Mutating a nanobody against Coil containing protein

The target is Coil containing protein, possibly a single domain of it: MNALQIAANPTFQAIAIQEALETLSSDTGIAVTALIEQFPRNLKLQTRVAEMVAKAAEVMAESLNK

The starting nanobody, numbered sequentially along the chain: DVQLVESGGGLVQAGGSLRLSCAASGFSFSKRAMYWGRQAPGKGREWVSGISYNGDSTYYADSVKGRFTISRDNAKNTLYLQMNNLKPEDTALYYCARLSGMSSTNVYWGQGTQVTVSS

Predicted structure:
Amino acid sequence: MNALQIAANPTFQAIAIQEALETLSSDTGIAVTALIEQFPRNLKLQTRVAEMVAKAAEVMAESLNK
Amino acid sequence: DVQLVESGGGLVQAGGSLRLSCAASGFSFSKRAMYWGRQAPGKGREWVSGISYNGDSTYYADSVKGRFTISRDNAKNTLYLQMNNLKPEDTALYYCARLSGMSSTNVYWGQGTQVTVSS
């Protein structure tokens, strides 16, 4: 599965979004529950999470060839 | 140090079942998504299944949907793969894996456990 296929998969997205929010919670000190509540209305948060999910998909695809 | 140690592989006849385990240490297992991958002889490695940190979301490759079940026990720092109705095509070295981080360039892989399905 290539990076585009991984990134487009809805269940992978759900897994990766959850992990991205946990990572941002740990990095910022903001509770993960607060980030989950903000997520549908916070475009900066949505953009950052999308970048993290796309990067995770790239890493997962690249790791298959190593 | 991150360690991922798979077990539960073996030889099984087609139609049989196996349960794989992955013992994790050296990181906060309950805060991380976990994945299973496999590599069949003469083929590239592929992702098989994934699970979110709390188990609420799961991913399966099309070739294993309905036959394989990923699960986790966060109290025991252990990841599982229940494999039912095994086929010769499932013969592979099975690895558990974790991303090194959401901003990272690497994946931590275990050493793998061999599953061999005879016809």
């Amino acid at each position: 599965m290539n990076a585009l296929q991984i990134a487009a998969n809805p269940t992978f997205q759900a897994i990766a979004i959850q992990e991205a929010l946990e990572t941002l919670s740990s990095d910022t000190g903001i509770a993960v529950t607060a980030l989950i509540e903000q997520f549908p209305r916070n475009l900066k948060l949505q953009t950052r999470v999308a970048e993290m999910v796309a990067k995770a998909a790239e890493v997962m695809a690249e790791s298959l060839n190593k | 140090d991150v360690q991922l140690v798979e077990s539960g592989g073996g030889l099984v006849q087609a139609g049989g079942s196996l349960r794989l385990s992955c013992a994790a240490s050296g990181f906060s297992f309950s805060k991380r998504a976990m994945y299973w991958g496999r590599q069949a002889p003469g083929k590239g490695r592929e992702w098989v299944s994934g699970i979110s940190y709390n188990g609420d979301s799961t991913y399966y490759a099309d070739s294993v949907k309905g036959r394989f079940t990923i699960s986790r026990d966060n109290a025991k720092n252990t990841l599982y793969l229940q494999m039912n109705n095994l086929k010769p095509e499932d013969t592979a070295l099975y690895y558990c894996a974790r991303l090194s981080g959401m901003s990272s360039t690497n994946v931590y892989w275990g050493q793998g456990t061999q599953v061999t399905v005879s016809s």

All structures and effects described here come from a computer's prediction of the interface, and none has been measured in a lab.

The first variant carries V107I in the binder's CDR3, and the modelled interface deteriorates. V107 rests against target S63, whereas the larger isoleucine meets target V59 and M60. Binder A33 gains a backbone hydrogen bond to target E19, but binder Y35, Y53 and L99 lose their contacts with target F12, E22 and A56, respectively. One added methyl group seems to shift the fit well beyond its own site.

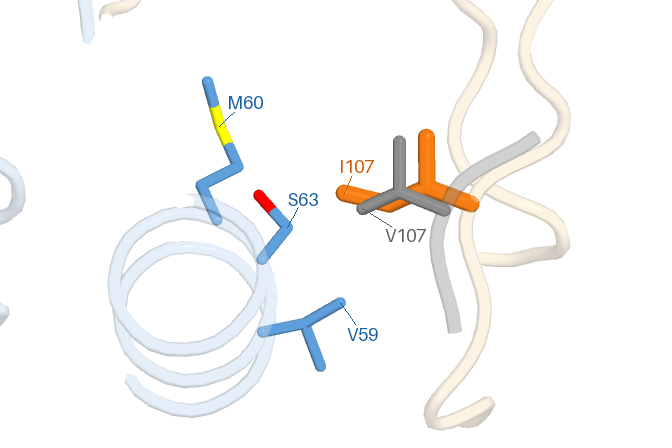
V107I beside target V59, M60 and S63, with the old side chain in gray, the new one in orange and target residues in blue. Only one of the repeated predictions is pictured each time, with dashes for its possible hydrogen bonds; only those that persist from model to model count as bonds in the text.

A33V/Y35V, in CDR1, is strongly disfavored by the calculation. In the incumbent, still the starting design, A33 lies at the edge of target I15 and E19, while Y35 covers target F12 and M60. The variant has no reliable predicted placement, so its contacts cannot be read. Removing an aromatic ring from a hydrophobic patch and crowding a small residue's site are both plausible causes.

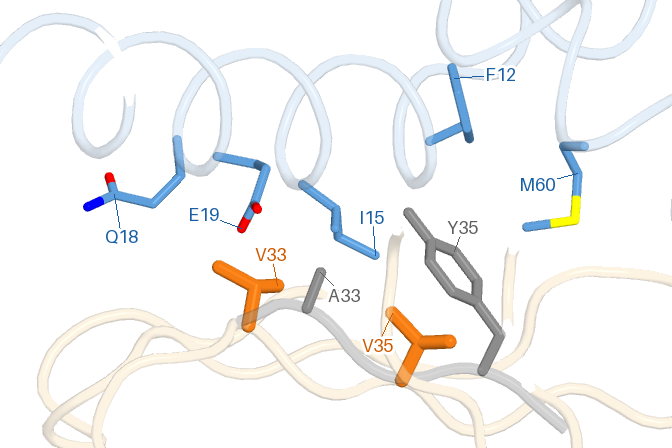
A33V/Y35V with target F12, I15, Q18, E19 and M60.

With T58S alone, the modelled interface deteriorates. Either side chain at this CDR2 position only grazes target T11 and I15. The losses lie elsewhere: neighboring binder S57 gives up its packing against target A14 and its hydrogen bond to target Q18, and binder L99 leaves target A56. The effect therefore looks indirect.

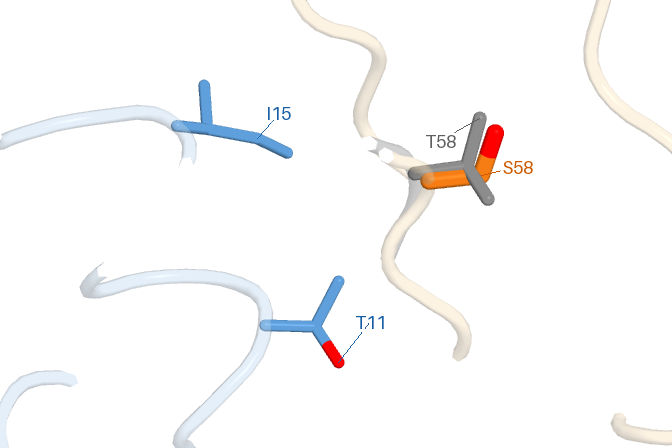
T58S near target T11 and I15.

The calculation disfavors M102N/N106L in CDR3. M102 lies across target A16, E19, A20, T23, M52 and A56, a broad surface suited to a long, flexible, nonpolar side chain. Asparagine keeps only T23 and adds a hydrogen bond to target D27, which probably cannot repay the lost packing. Binder position 106 skims target V59 before and after.

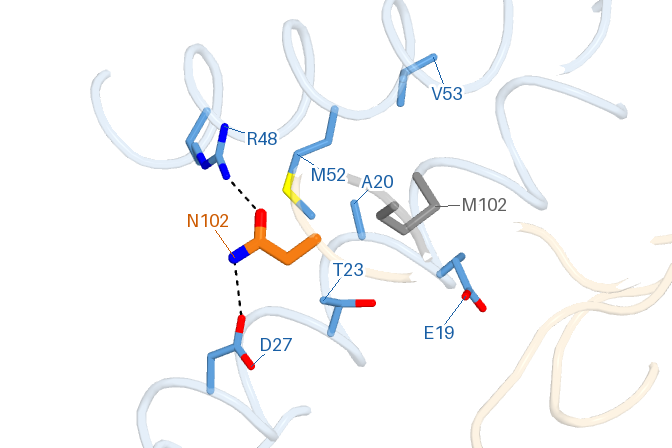
M102N among target E19, A20, T23, D27 and M52.

I51T/T58S changes two CDR2 residues, and the modelled interface deteriorates. Both stay marginal, with position 51 near target I15 and position 58 near target T11 and I15. However, binder Y35, S52 and S57 lose their packing against target F12, I15 and A14, respectively. Since T58S is disfavored alone, the contribution of I51T is unclear.

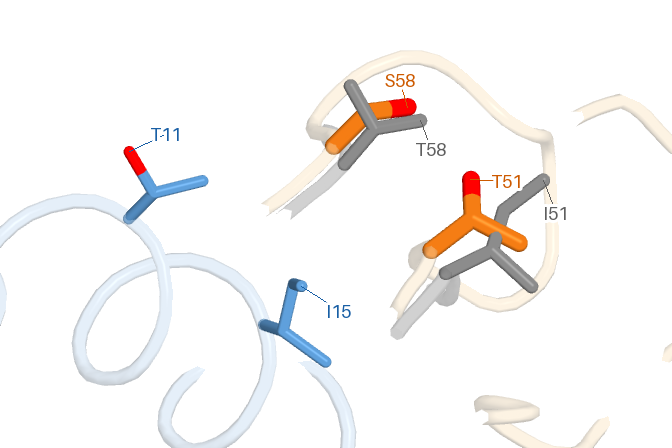
I51T/T58S next to target T11 and I15.

For R32Y/Y35M in CDR1, the modelled interface deteriorates sharply. The pair removes both the positive charge that forms a salt bridge with target E19 and the ring that sits on target F12 and M60. The prediction cannot settle on how this variant meets the target, and either loss could be responsible.

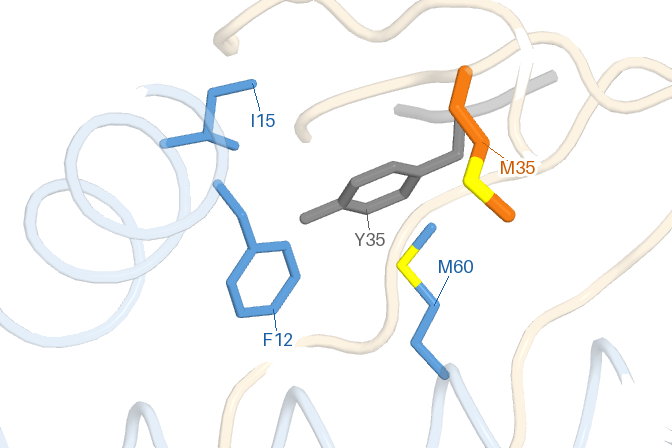
Y35M facing target F12, I15 and M60.

S57T/N106I is disfavored by the calculation. In CDR2, S57 touches target A14 and hydrogen bonds to target Q18. Threonine also has a hydroxyl, yet it trades both contacts for packing against target I15, which binder S52 loses. In CDR3, position 106 still only brushes target V59, although binder V107 now reaches that residue.

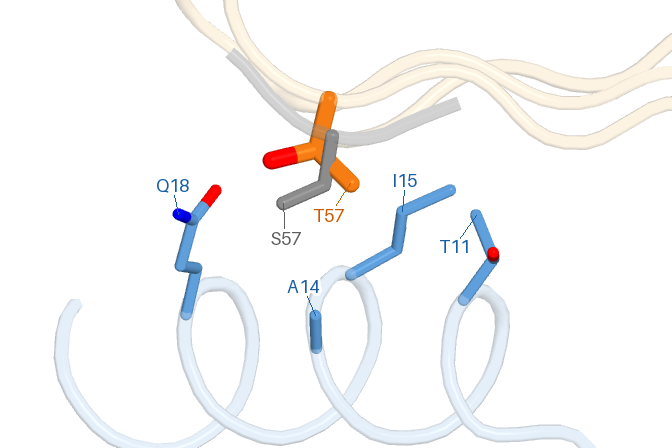
S57T with target T11, A14, I15 and Q18.

Under S57M/L99I, the modelled interface deteriorates greatly. M57 lies along target A14, I15 and Q18 but cannot reproduce serine's hydrogen bond. In CDR3, I99 keeps target M60 and loses target A56, while binder M102 loses target A16 and E19. Isoleucine branches closer to the backbone than leucine and may disturb the loop, though the two mutations cannot be separated here.

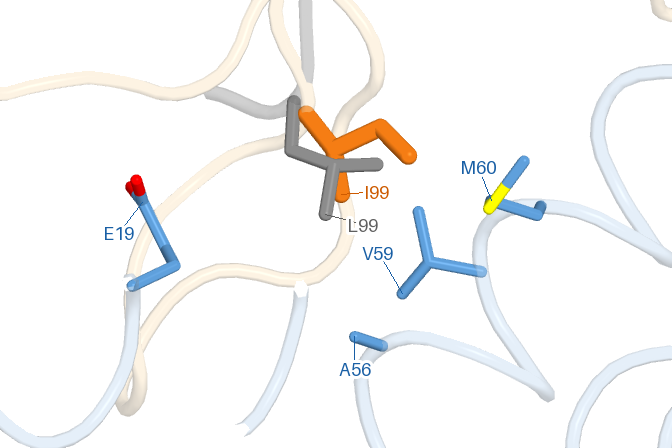
L99I amid target E19, A56, V59 and M60.

The calculation disfavors Y59A/S104G. The CDR2 tyrosine reaches target loop residues M1 and N9, while the short alanine meets only target T11. Binder framework residue W47 also loses its packing and backbone hydrogen bond with target M60, and new M60 contacts from binder V107 and W109 apparently do not compensate. CDR3 position 104 remains on the fringe of target K55 and V59.

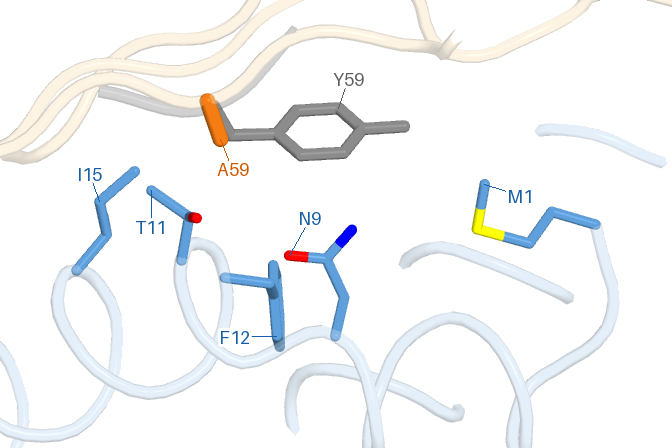
Y59A with target M1, N9 and T11.

With S103Q in CDR3, the modelled interface improves, and this variant becomes the incumbent. Serine only grazes target R48, and the longer glutamine comes loosely within reach of target D27, R48 and M52. A polar amide is reasonable beside these charged residues, but no firm contact appears, so the contacts do not explain the gain.

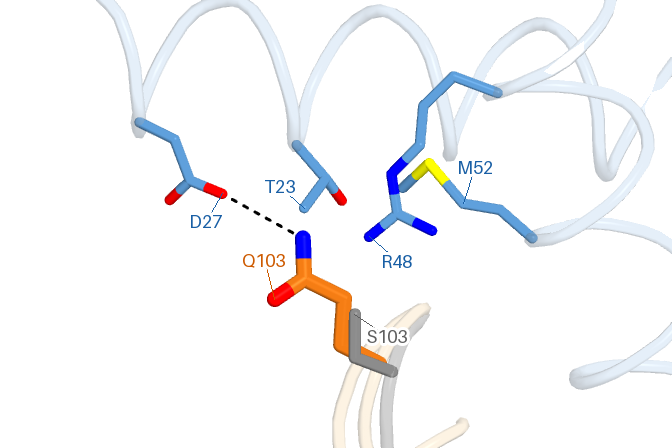
S103Q near target T23, D27, R48 and M52.

S57V/V107I is disfavored by the calculation relative to the new incumbent. V57 presses against target A14 and I15 but has no hydroxyl to offer target Q18. I107 again exchanges target S63 for V59 and M60. As with V107I alone, binder Y35 loses target F12 and binder L99 loses target A56.

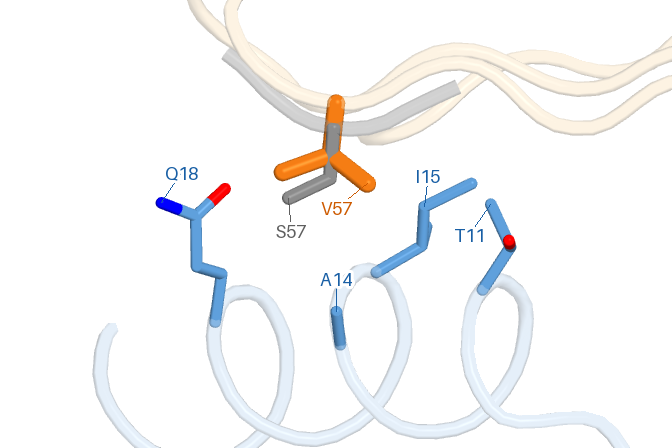
S57V beside target T11, A14, I15 and Q18.

I51H/S57N leaves the modelled interface about level and is not carried forward. H51, like isoleucine, hardly meets target I15. N57 preserves the contact with target A14 and the hydrogen bond to Q18, and adds I15, suggesting that an amide can stand in for the hydroxyl. Binder A33, Y53 and N54 gain hydrogen bonds to target E19, E22 and Q18, respectively, while binder Y53 and L99 lose some packing. Extra hydrogen bonds do not guarantee a better prediction.

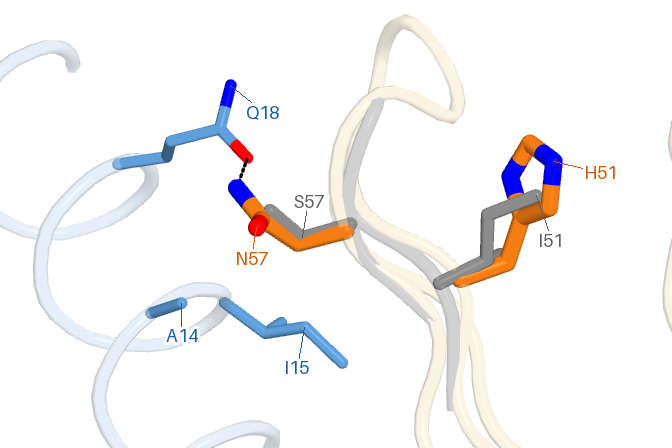
I51H/S57N with target A14, I15 and Q18.

A33H/I51W is heavily disfavored by the calculation. In the incumbent, A33 sits against target E19 and I51 is at the margin of target I15. Both replacements bring bulky rings, and no dependable arrangement of the complex emerges. Crowding at the interface or within the nanobody is a possible explanation.

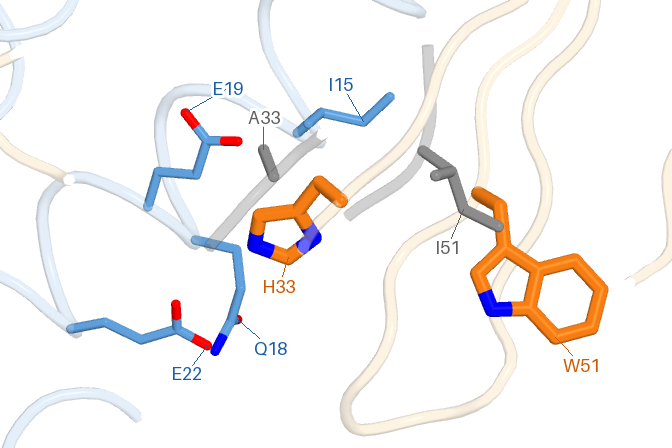
A33H/I51W near target I15, Q18, E19 and E22.

The calculation favors Y35W/T105D, and both mutations join S103Q in the incumbent. W35 covers target F12, I15 and M60, as the tyrosine does by this stage, but with a larger aromatic surface. In CDR3, T105 only skirts target K55, V59 and K66, whereas aspartate forms a salt bridge with K55. Binder Q103 also settles against target M52. Both mutations make chemical sense, and this variant cannot divide the credit.

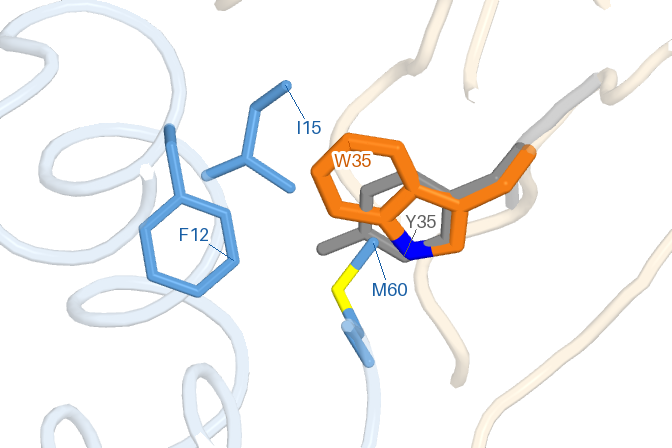
Y35W against target F12, I15 and M60.

With W35Y/S57L, the modelled interface deteriorates. The restored tyrosine holds target F12 and M60 but loses I15. L57 contacts target A14 and I15 at the cost of the hydrogen bond to Q18. Binder A33 and Y53 gain hydrogen bonds to target E19 and E22, evidently not enough. Because position 57 changes too, this is no clean comparison of tyrosine with tryptophan.

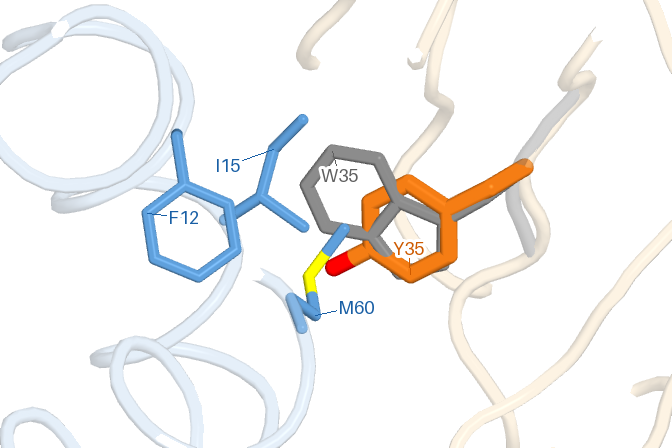
W35Y against target F12, I15 and M60.

T58W/M102W is disfavored by the calculation. Despite its size, W58 stays peripheral to target T11 and I15. W102 retains only target M52 from methionine's broad footprint, and binder Q103 loses its own hold on M52. A rigid indole probably cannot follow the surface between the target's helices as methionine does.

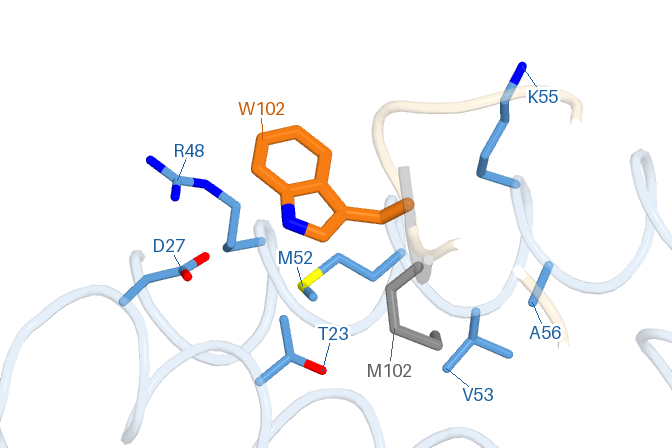
M102W among target T23, D27, M52, K55 and A56.

Y53T/T58S alters CDR2, and the modelled interface improves, so both mutations enter the incumbent. Y53 leans on target Q18, while the smaller threonine hydrogen bonds to it and packs against target E19. Binder N54 also bonds to Q18, and the binder A33 backbone to E19. In exchange, binder S57 loses its Q18 bond, and binder L99 and M102 lose target M60 and A56, respectively. Position 58 remains marginal. T58S alone was disfavored, which points toward Y53T, but that was a different background.

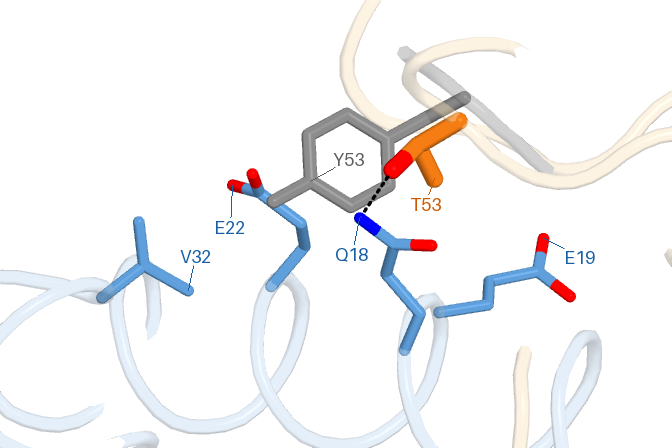
Y53T with target Q18, E19 and E22.

For A33V/Y59F, the modelled interface deteriorates steeply. V33 keeps its packing and backbone hydrogen bond with target E19 and adds target I15. F59, lacking the hydroxyl, shifts from target N9 and T11 to T11 and I15. Binder T53 gains a hydrogen bond to target E22, but binder K31 leaves E22, and binder W47 and S52 lose their hydrogen bonds to target M60 and Q18. New packing around I15 may displace these polar contacts.

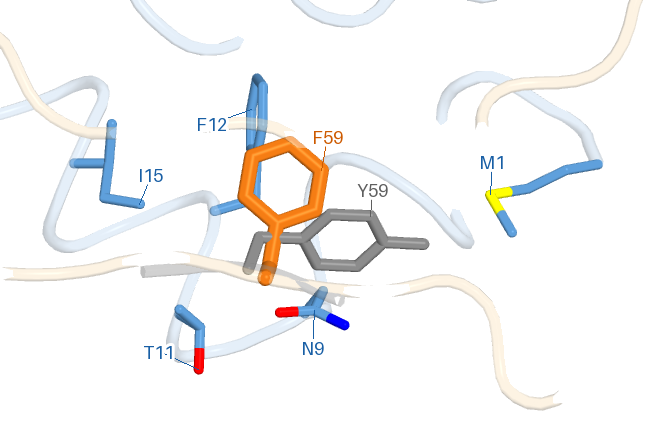
Y59F near target N9, T11 and I15.

S100A/V107I, in CDR3, makes little difference to the modelled interface, and the incumbent stays. Position 100 has no consistent contact with the target as either residue. I107 moves from target S63 to V59, this time without the distant losses seen before, so its cost seems to depend on the surrounding sequence.

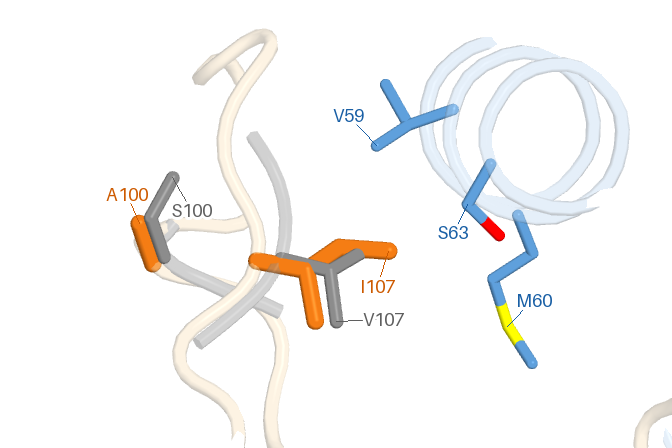
S100A/V107I with target V59, M60 and S63.

The best design overall carries Y35W/Y53T/T58S/S103Q/T105D. The calculation strongly favors it over the start and predicts its interface with confidence. Its sequence is: DVQLVESGGGLVQAGGSLRLSCAASGFSFSKRAMWWGRQAPGKGREWVSGISTNGDSSYYADSVKGRFTISRDNAKNTLYLQMNNLKPEDTALYYCARLSGMQSDNVYWGQGTQVTVSS

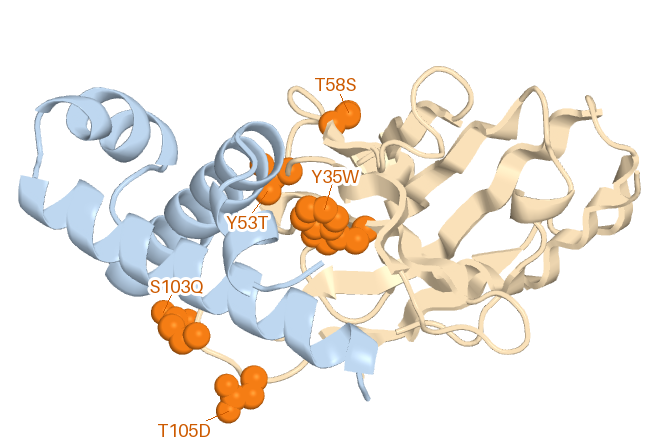
The whole final complex, with the target in pale blue, the binder in pale orange and side chains that differ from the start as orange spheres.

Against this target, the predictions favor a binder that covers the helices' nonpolar surface with well-fitted side chains. Binder position 35 wants an aromatic ring over target F12, I15 and M60, and position 102 a flexible methionine across target E19, A20, T23 and M52. Binder L99 lies against target A56 and V59, V107 against target S63, and Y59 against target N9 and T11. The framework takes part too, with R45 and W47 on target L64 and W47 bonded to the target M60 backbone.

Around that packing, the predictions favor matched polar partners: binder R32 opposite target E19, binder D105 opposite target K55, and small hydrogen-bonding CDR2 residues (S52, T53 and N54) around target Q18. Glutamine is preferred to serine at binder position 103.

The calculation disfavors variants that enlarge binder A33, remove the ring at 35, replace M102 or Y59, or put a nonpolar or beta-branched residue at 57. These warnings come from paired mutations, so they are patterns to weigh and do not establish the cost of each single change.